A histidine on a β-strand, the only one in the site, marked the surface where a nanobody (VHH) of 120 residues met its target, a Pseudomonas protein of the glyoxalase/bleomycin resistance/extradiol dioxygenase family. Every structure and binding outcome described here was computed, and none was measured.

Target sequence: MELATAIPVFKISSERLAREHYVDCLGFTIDWIYQQRNHPVYLQIRKDKLVLHLTEHEGDAEPGAVVMVHVSGIDQFYLELRTRLPAGKLVIVSHTEASTTLQIADPFGNQLRLTENKLS

Starting nanobody sequence: EVQLVESGGGLVQPGGSLRLSCAASGFTFKDALLHWVRQAPGKGLEWIGRISGGGRTTYAPSLKSLVTISRDNSKNTLYLQMNSLRAEDTATYYCVRDPFYPSGDPNDHWGQGTTVTVSS

A model of the two together, with the target as the first chain:
Amino acid sequence: MELATAIPVFKISSERLAREHYVDCLGFTIDWIYQQRNHPVYLQIRKDKLVLHLTEHEGDAEPGAVVMVHVSGIDQFYLELRTRLPAGKLVIVSHTEASTTLQIADPFGNQLRLTENKLS
Amino acid sequence: EVQLVESGGGLVQPGGSLRLSCAASGFTFKDALLHWVRQAPGKGLEWIGRISGGGRTTYAPSLKSLVTISRDNSKNTLYLQMNSLRAEDTATYYCVRDPFYPSGDPNDHWGQGTTVTVSS
């Protein structure tokens, strides 16, 4: 058996707000959407190698999930985001000689924590 | 009152070198994390690099061999040395105090910028 890449699942309560945050602000693309008529949505989003699932279904996930992601180019990404996100949604968590960590909160309380190691 | 004033821009020939300066006042310069950022005409913001209070530097990978950031804490001055200039280096160059450290001030502090034009 060989385990592959994990796919985190975030609880959302609005497809519209999720699209505004992940697609319009953060630059994710939507791979597919699954929704039966008048039922909660479930979708896969992607940016570079990062794949997430977003679910409106009860029981799939709880709000307030945190996912750590290793990244490169974090300083450039910060410059791009600082004009797109509301105050308080983008926070520099740590800024040391060894690494930079940003925290990005979505409208539902989920967080991406992006870390770049700076020592090389 | 925080102030950042860039200088040293102008017209330079391709292959030339130029040193930009940023005079700072209104904060404890020796403790500040400082950035250089540029914007070419009609383009988005591009992060060049940063320097910590202790003098450690980090650069955008594409510019690492072409630029050097330094600081003189006795003169409250930040420097950007640029070598082997190309037409694509034509931009307005800004110095920026990091909005998070040391103060946690929620407002970015940017200079007015100095324009570099690389042309024959």
């Amino acid at each position: 058996m060989e385990l592959a890449t994990a796919i985190p699942v975030f609880k959302i309560s609005s497809e519209r707000l999720a699209r505004e945050h992940y697609v319009d602000c953060l630059g994710f693309t939507i791979d597919w959407i699954y929704q039966q008529r008048n039922h909660p949505v479930y979708l896969q989003i992607r940016k570079d190698k990062l794949v997430l699932h977003l679910t409106e279904h009860e029981g799939d996930a709880e709000p307030g999930a945190v996912v750590m992601v290793h990244v490169s180019g974090i300083d450039q990404f910060y410059l791009e985001l600082r004009t797109r996100l509301p105050a308080g949604k983008l926070v520099i968590v740590s800024h040391t000689e060894a690494s930079t960590t940003l925290q990005i909160a979505d409208p539902f309380g989920n967080q991406l924590r992006l870390t770049e190691n700076k020592l090389s | 009152e925080v102030q950042l004033v860039e200088s040293g821009g102008g017209l330079v020939q391709p292959g030339g070198s130029l040193r930009l300066s940023c005079a700072a006042s209104g904060f404890t310069f020796k403790d500040a994390l400082l950035h250089w950022v540029r914007q070419a005409p009609g383009k988005g913001l591009e992060w060049i690099g940063r320097i910590s209070g202790g003098g450690r530097t980090t650069y955008a990978p594409s510019l690492k061999s072409l630029v050097t950031i330094s600081r003189d804490n006795s003169k409250n001055t930040l420097y950007l040395q640029m070598n082997s200039l190309r037409a694509e280096d034509t931009a307005t160059y800004y110095c920026v105090r990091d909005p998070f450290y040391p103060s946690g001030d929620p407002n970015d502090h940017w200079g007015q910028g100095t324009t570099v034009t690389v042309s024959s």

Numbering ran sequentially along each chain, without an antibody scheme. At the start, the binder's framework residues Val37, Leu45, Trp47 and Trp110, with Asp108 of CDR3, covered a helical patch formed by target Asp75, Gln76, Leu79 and Arg82. Other CDR residues reached target Ile92, His95 and Thr100 in strands, and Glu97 and Lys118 in loops. Each step made one substitution in the reference, the best binder design up to that point.

The first step, p.Phe100Ile, replaced a CDR3 ring that rested on target Ile92. The variant scored level with the reference and was not kept. Isoleucine made no lasting contact with the target, which suggested that the ring's contact contributed little.

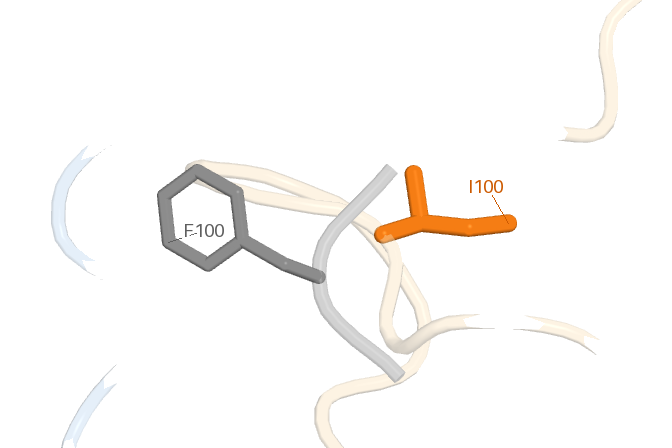
The p.Phe100Ile site, with the old binder overlaid on the new pose, the old side chain gray, the new one orange and no target residue (blue in other close-ups) near enough to draw. The close-ups each come from a single predicted structure, whose polar contacts are dashed; the text follows the consensus of the predictions, so the two can differ.

In CDR2, p.Arg56His exchanged an arginine that lay against target Glu97 and formed a salt bridge with it. Predicted binding was about the same, and the reference stood. Histidine still touched Glu97 without the bridge, so the charge pair appeared dispensable in this background.

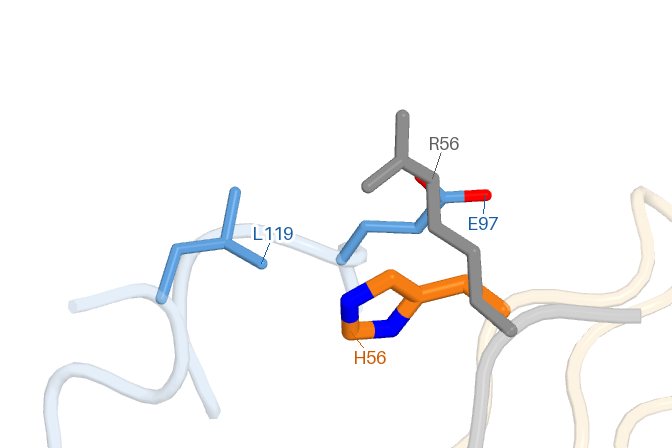
Substitution p.Arg56His beside target Glu97 and Leu119.

The substitution p.Arg50Tyr removed a CDR2 arginine that hydrogen-bonded to target His95 and Thr100 and leaned on His95 and Lys118, close to the lysine's like charge. The predicted effect was neutral, and arginine was retained. Tyrosine contacted Lys118 and hydrogen-bonded to it. That bond and relief from repulsion may have offset the lost interactions.

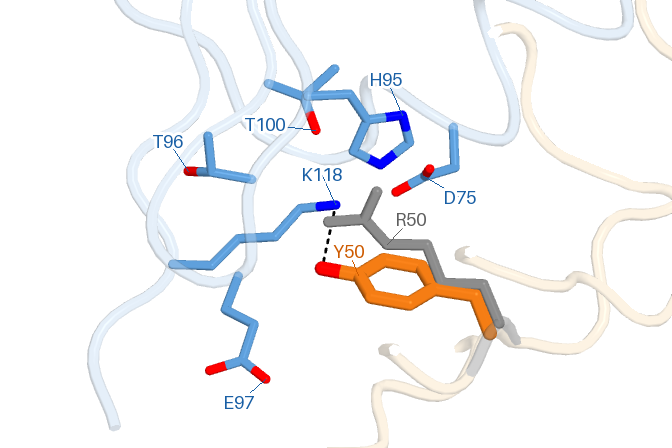
Substitution p.Arg50Tyr among target Asp75, His95, Thr96, Glu97, Thr100 and Lys118.

With p.Arg50Leu, the same arginine and its bonds to target His95 and Thr100 gave way to an aliphatic side chain. The variant scored about even with the reference and was set aside. Leucine kept only the contact with target Lys118, implying that the arginine's hydrogen bonds brought little net benefit at this stage.

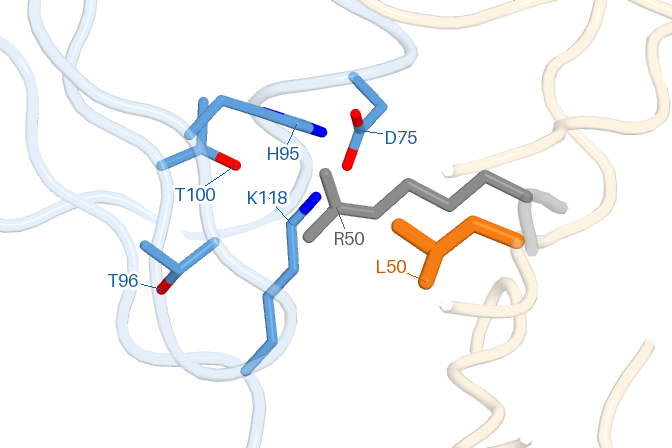
Substitution p.Arg50Leu with target Asp75, His95, Thr96, Thr100 and Lys118.

Back in CDR3, p.Phe100Pro replaced the phenylalanine next to target Ile92. The variant was a poorer predicted binder and was dropped. It could not be placed on the target with confidence. Because isoleucine had been tolerated, proline's constraint on the loop backbone was a likelier cause than loss of the ring.

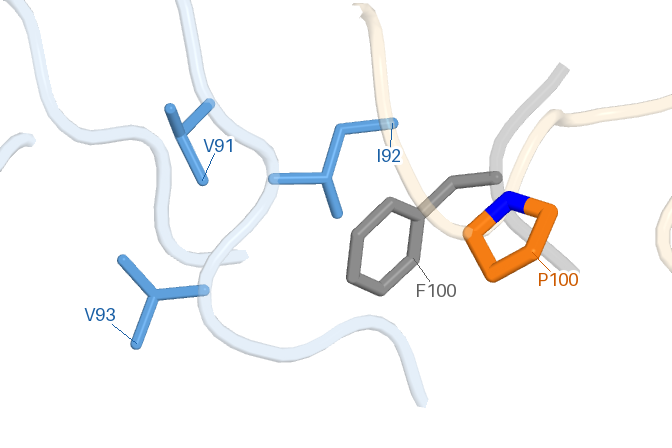
Substitution p.Phe100Pro near target Val91, Ile92 and Val93.

The step p.Ser52Asn enlarged a CDR2 serine that only grazed target Glu97. It made no appreciable difference to predicted binding, and serine stayed. Asparagine found no stable partner on the target, so apparently little was gained or lost.

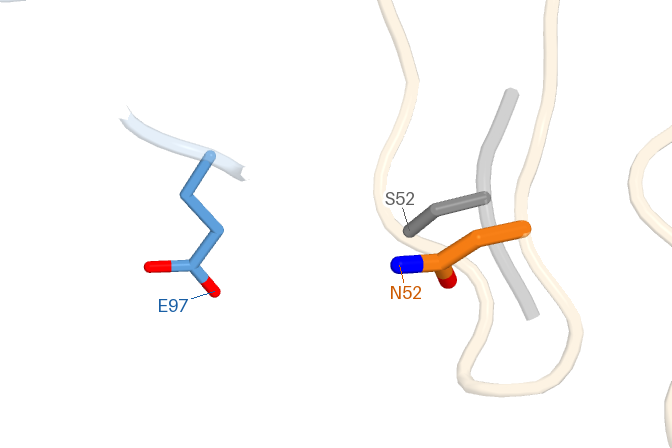
Substitution p.Ser52Asn next to target Glu97.

In p.Asp108Tyr, an aromatic ring replaced the CDR3 aspartate that touched target Arg82 and formed a salt bridge with it. This design scored below the reference and was discarded. Its modelled pose was too uncertain for contacts to be assigned, leaving both the added bulk and the missing charge as possible causes.

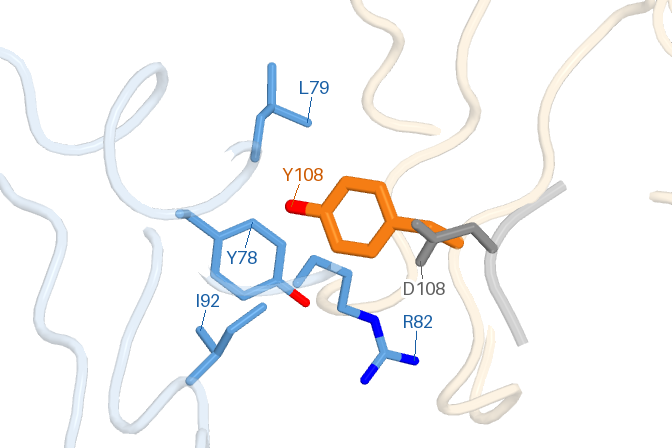
Substitution p.Asp108Tyr with target Tyr78, Leu79, Arg82 and Ile92.

Next, p.Thr58Asn changed a CDR2 threonine that had only marginal contact with target Lys118. The variant was predicted to bind far better and became the reference. Asn58 settled against Lys118 and hydrogen-bonded to its backbone, while binder Leu45 gained contact with target Leu79. The amide reached farther than the threonine hydroxyl and probably anchored CDR2 to the main chain of this target loop.

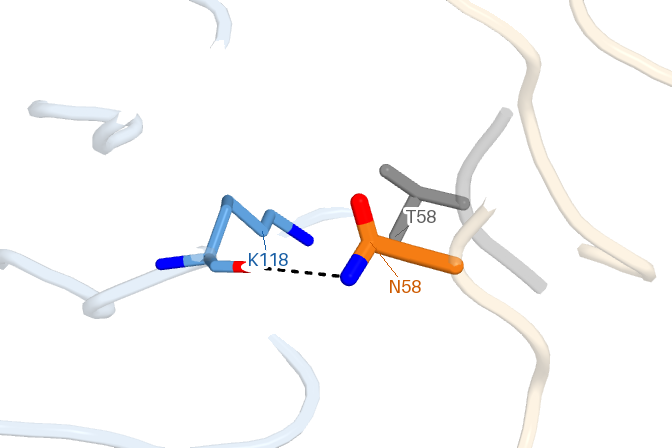
Substitution p.Thr58Asn beside target Lys118.

In the new reference, binder Ser52 sat against target Glu97, and p.Ser52Tyr put a large ring there. The predicted effect was negative, so serine remained. Tyrosine touched target Thr96 and Glu97 and bonded to the Thr96 backbone, and binder Arg50 gained a salt bridge to target Asp75. However, binder Arg56 lost its bridge to Glu97, and Asn58 its bond to the target Lys118 backbone. The ring seemed to make its contacts at its neighbors' expense.

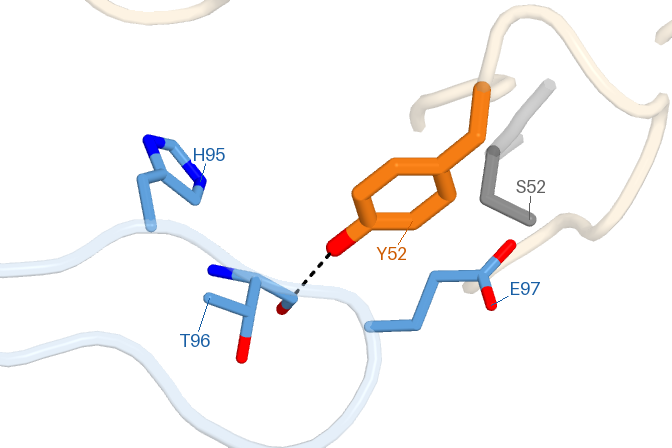
Substitution p.Ser52Tyr with target His95, Thr96 and Glu97.

The substitution p.Asn58Gln added a methylene to the side chain that bonded to the backbone of target Lys118. The variant was predicted to bind worse and was not adopted. Glutamine still touched and hydrogen-bonded to Lys118, but no longer to its main chain, suggesting that the amide's exact reach mattered.

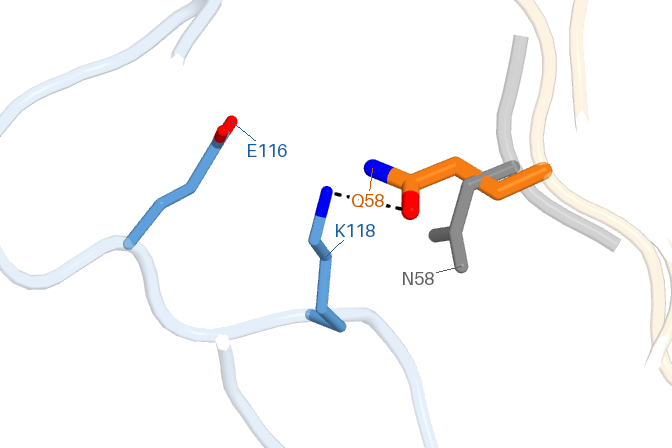
Substitution p.Asn58Gln near target Glu116 and Lys118.

With p.Arg50Thr, a short side chain replaced the arginine, which now bonded to target His95 and the Thr96 backbone and lay alongside Lys118. The variant scored far below the reference and was rejected. Threonine merely brushed target Asp75, and binder Asn58 lost its backbone bond to Lys118. Arginine may have come to support that bond, or threonine may have been too small for a space that tyrosine and leucine had filled adequately.

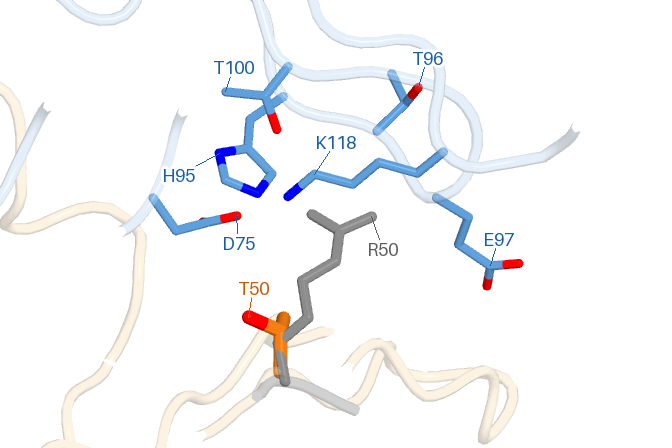
Substitution p.Arg50Thr among target Asp75, His95, Thr96, Glu97, Thr100 and Lys118.

The step p.Asp108Pro removed a carboxylate that hydrogen-bonded to target Tyr78 and paired with Arg82. The result was a poorer predicted binder, and the reference held. Proline scarcely reached Arg82. Binder Val37 and Leu45 lost contact with target Leu79, and binder Arg56 lost its salt bridge. Binder His35 instead met target Asp75 and Leu79, and Leu45 met target Glu80. These scattered changes suggested that proline had shifted how the nanobody sat.

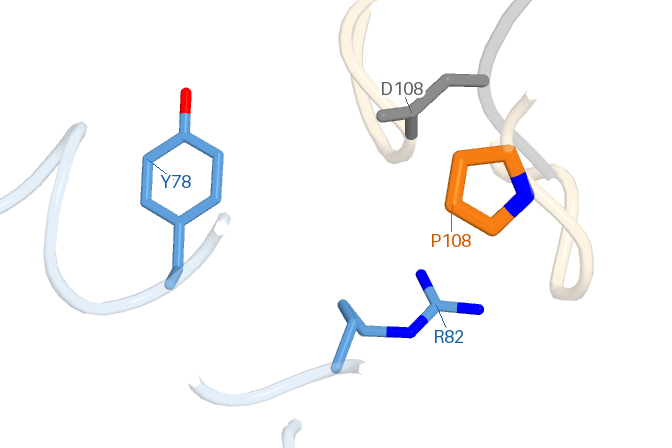
Substitution p.Asp108Pro beside target Tyr78 and Arg82.

In p.Phe100Leu, leucine replaced the CDR3 ring, which by then lay against target His95. Predicted binding hardly changed, and the substitution was not carried forward. Like isoleucine, leucine had no persistent target contact, again implying that the ring was expendable.

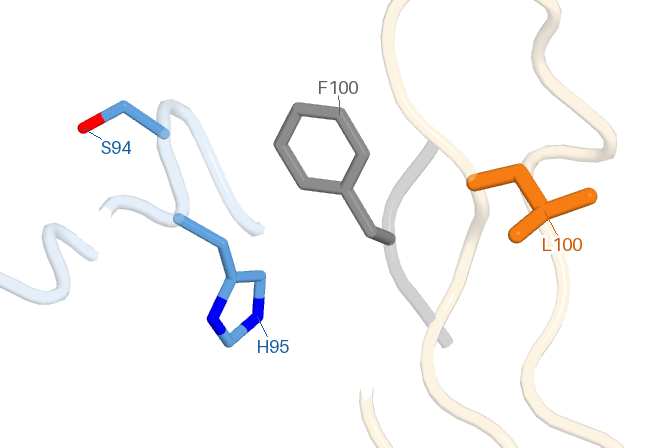
Substitution p.Phe100Leu near target Ser94 and His95.

At the same position, p.Phe100Asp traded the ring on target His95 for a small acidic group. The variant scored above the reference and replaced it. Aspartate held no regular contact with the target, but neighboring binder Tyr101 gained one with target Val91. A polar residue may have suited this apparently exposed position and let the loop settle differently.

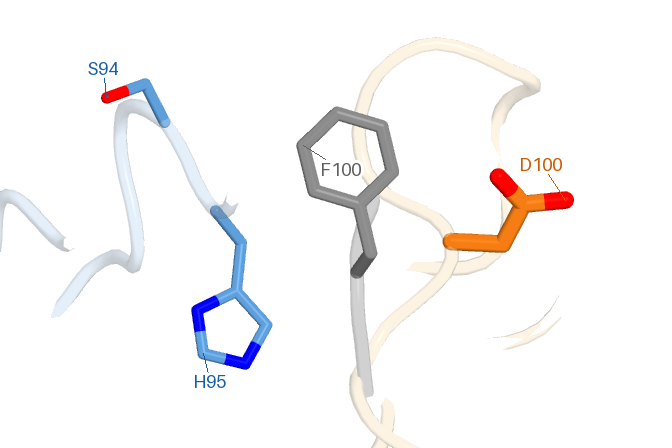
Substitution p.Phe100Asp near target Ser94 and His95.

Farther along CDR3, p.Pro102Ser changed a proline that had no sustained contact with the target. The predicted effect was positive, and Ser102 joined the reference. Serine made no such contact either, so the contacts did not explain the gain. Greater backbone freedom was one possibility.

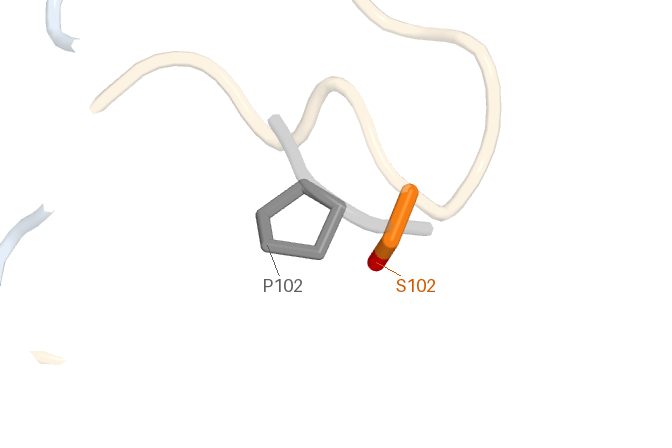
Substitution p.Pro102Ser, with no target residue close enough to show.

The substitution p.Asp98Phe replaced a CDR3 aspartate that touched and hydrogen-bonded to target His95. This variant was a better predicted binder and became the reference. The ring nestled among target Tyr78, Leu79, Ile92 and His95, probably filling a largely hydrophobic patch between helix and strand that a carboxylate suited less well. Binder His35 gained a hydrogen bond to His95, binder Arg50 exchanged its His95 bond for one to the target Glu97 backbone, and binder Leu33 reached target Thr96.

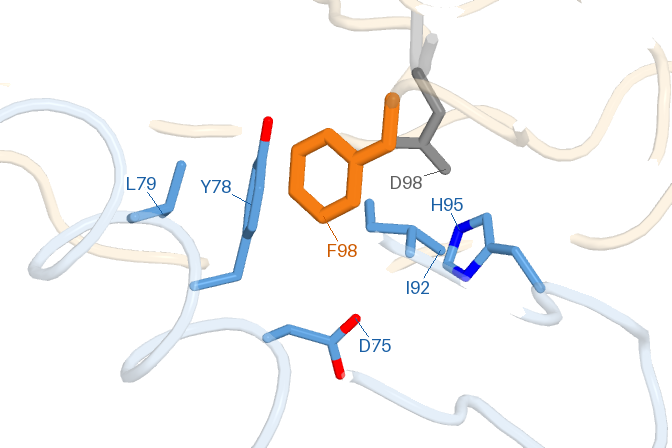
Substitution p.Asp98Phe among target Asp75, Tyr78, Leu79, Ile92 and His95.

The step p.Arg50Asp reversed the charge of the arginine, which lay beside target Lys118 and bonded to target Thr100 and the backbones of Thr96 and Glu97. The variant was predicted to bind far worse and was dropped. Aspartate formed a salt bridge with Lys118 but approached the like charge of target Asp75, and binder Asn58 again lost its backbone bond. As with threonine, a short side chain appeared unable to sustain the CDR2 network.

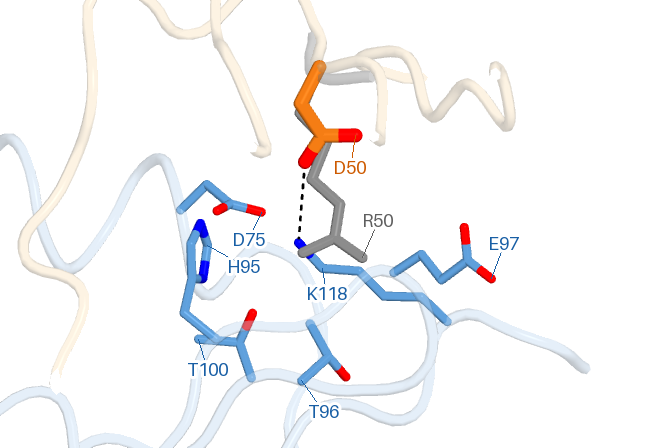
Substitution p.Arg50Asp with target Asp75, His95, Thr96, Glu97, Thr100 and Lys118.

With p.Tyr101Glu, an acidic side chain replaced the CDR3 tyrosine resting on target Val91. The variant scored on a par with the reference, which kept tyrosine. Glutamate only skimmed target Val91, Ile92 and Val93, so the aromatic contact seemed to carry little weight.

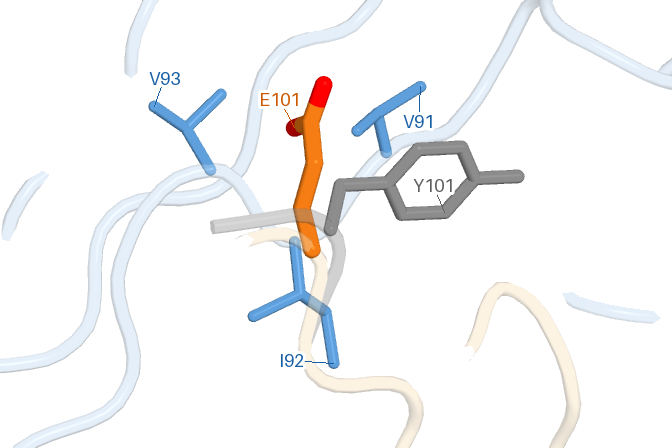
Substitution p.Tyr101Glu beside target Val91, Ile92 and Val93.

The substitution p.Asp108Ala trimmed away the carboxylate linked to target Tyr78 and Arg82. The predicted effect was neutral, and aspartate stayed. Alanine made only faint contact with Tyr78, while binder Asp100 gained contacts with target Ser94 and His95 and a bond to the His95 backbone. These may have compensated. Although the backgrounds differed, the result also suggested that tyrosine and proline had been penalized for their shape more than for losing the salt bridge.

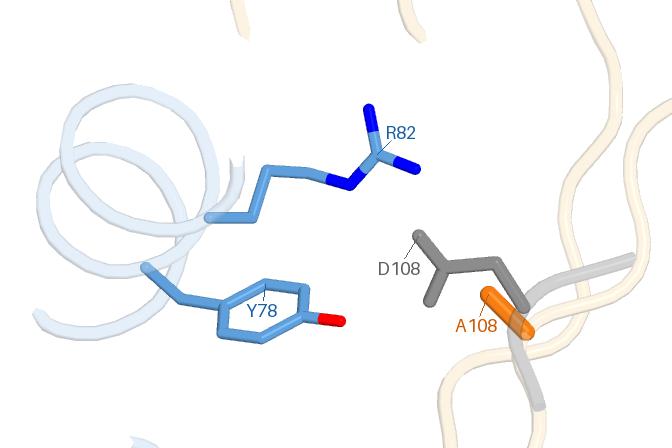
Substitution p.Asp108Ala beside target Tyr78 and Arg82.

The best design of the series carried p.Thr58Asn/p.Asp98Phe/p.Phe100Asp/p.Pro102Ser. It was predicted to bind far better than the starting nanobody, and its interface was modelled with confidence.

Final nanobody sequence: EVQLVESGGGLVQPGGSLRLSCAASGFTFKDALLHWVRQAPGKGLEWIGRISGGGRTNYAPSLKSLVTISRDNSKNTLYLQMNSLRAEDTATYYCVRFPDYSSGDPNDHWGQGTTVTVSS

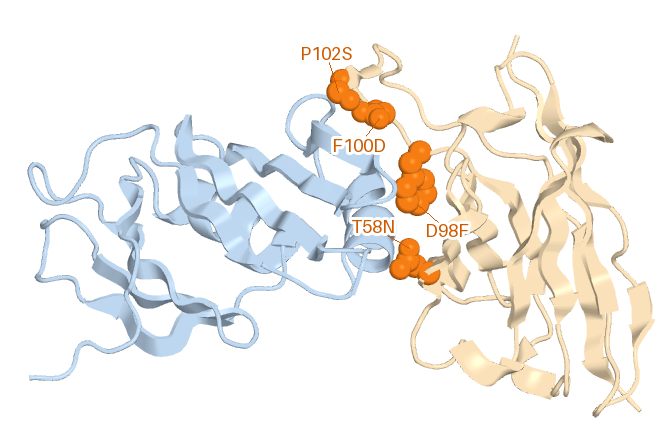
The whole final complex, with the target pale blue, the binder pale orange and the side chains that differ from the start as orange spheres.

Overall, the predictions favored a binder that held both the target's helix and its nearby strands and loops. Binder Val37, Leu45, Trp47 and Trp110 formed a hydrophobic face around target Leu79, although none was varied. An aromatic ring at binder position 98 extended that face to target Tyr78, Ile92 and His95. In CDR2, the predictions favored asparagine at 58, which reached the target Lys118 backbone and gave the largest single gain. They paired it with a long arginine at 50, bonded to target Thr96, Glu97 and Thr100, and a small serine at 52. In CDR3, aspartate at 100 and serine at 102 were preferred even without direct contacts, while histidine at 56, glutamate at 101 and alanine at 108 were tolerated elsewhere in the loops.

The predictions disfavored proline at binder positions 100 and 108, bulky tyrosine at 52 and 108, the longer amide at 58 and, most strongly, short side chains at 50 with Asn58 present. Every variant that lost the bond from binder position 58 to the target Lys118 backbone was a poorer predicted binder, even when it gained a salt bridge or hydrogen bond in exchange.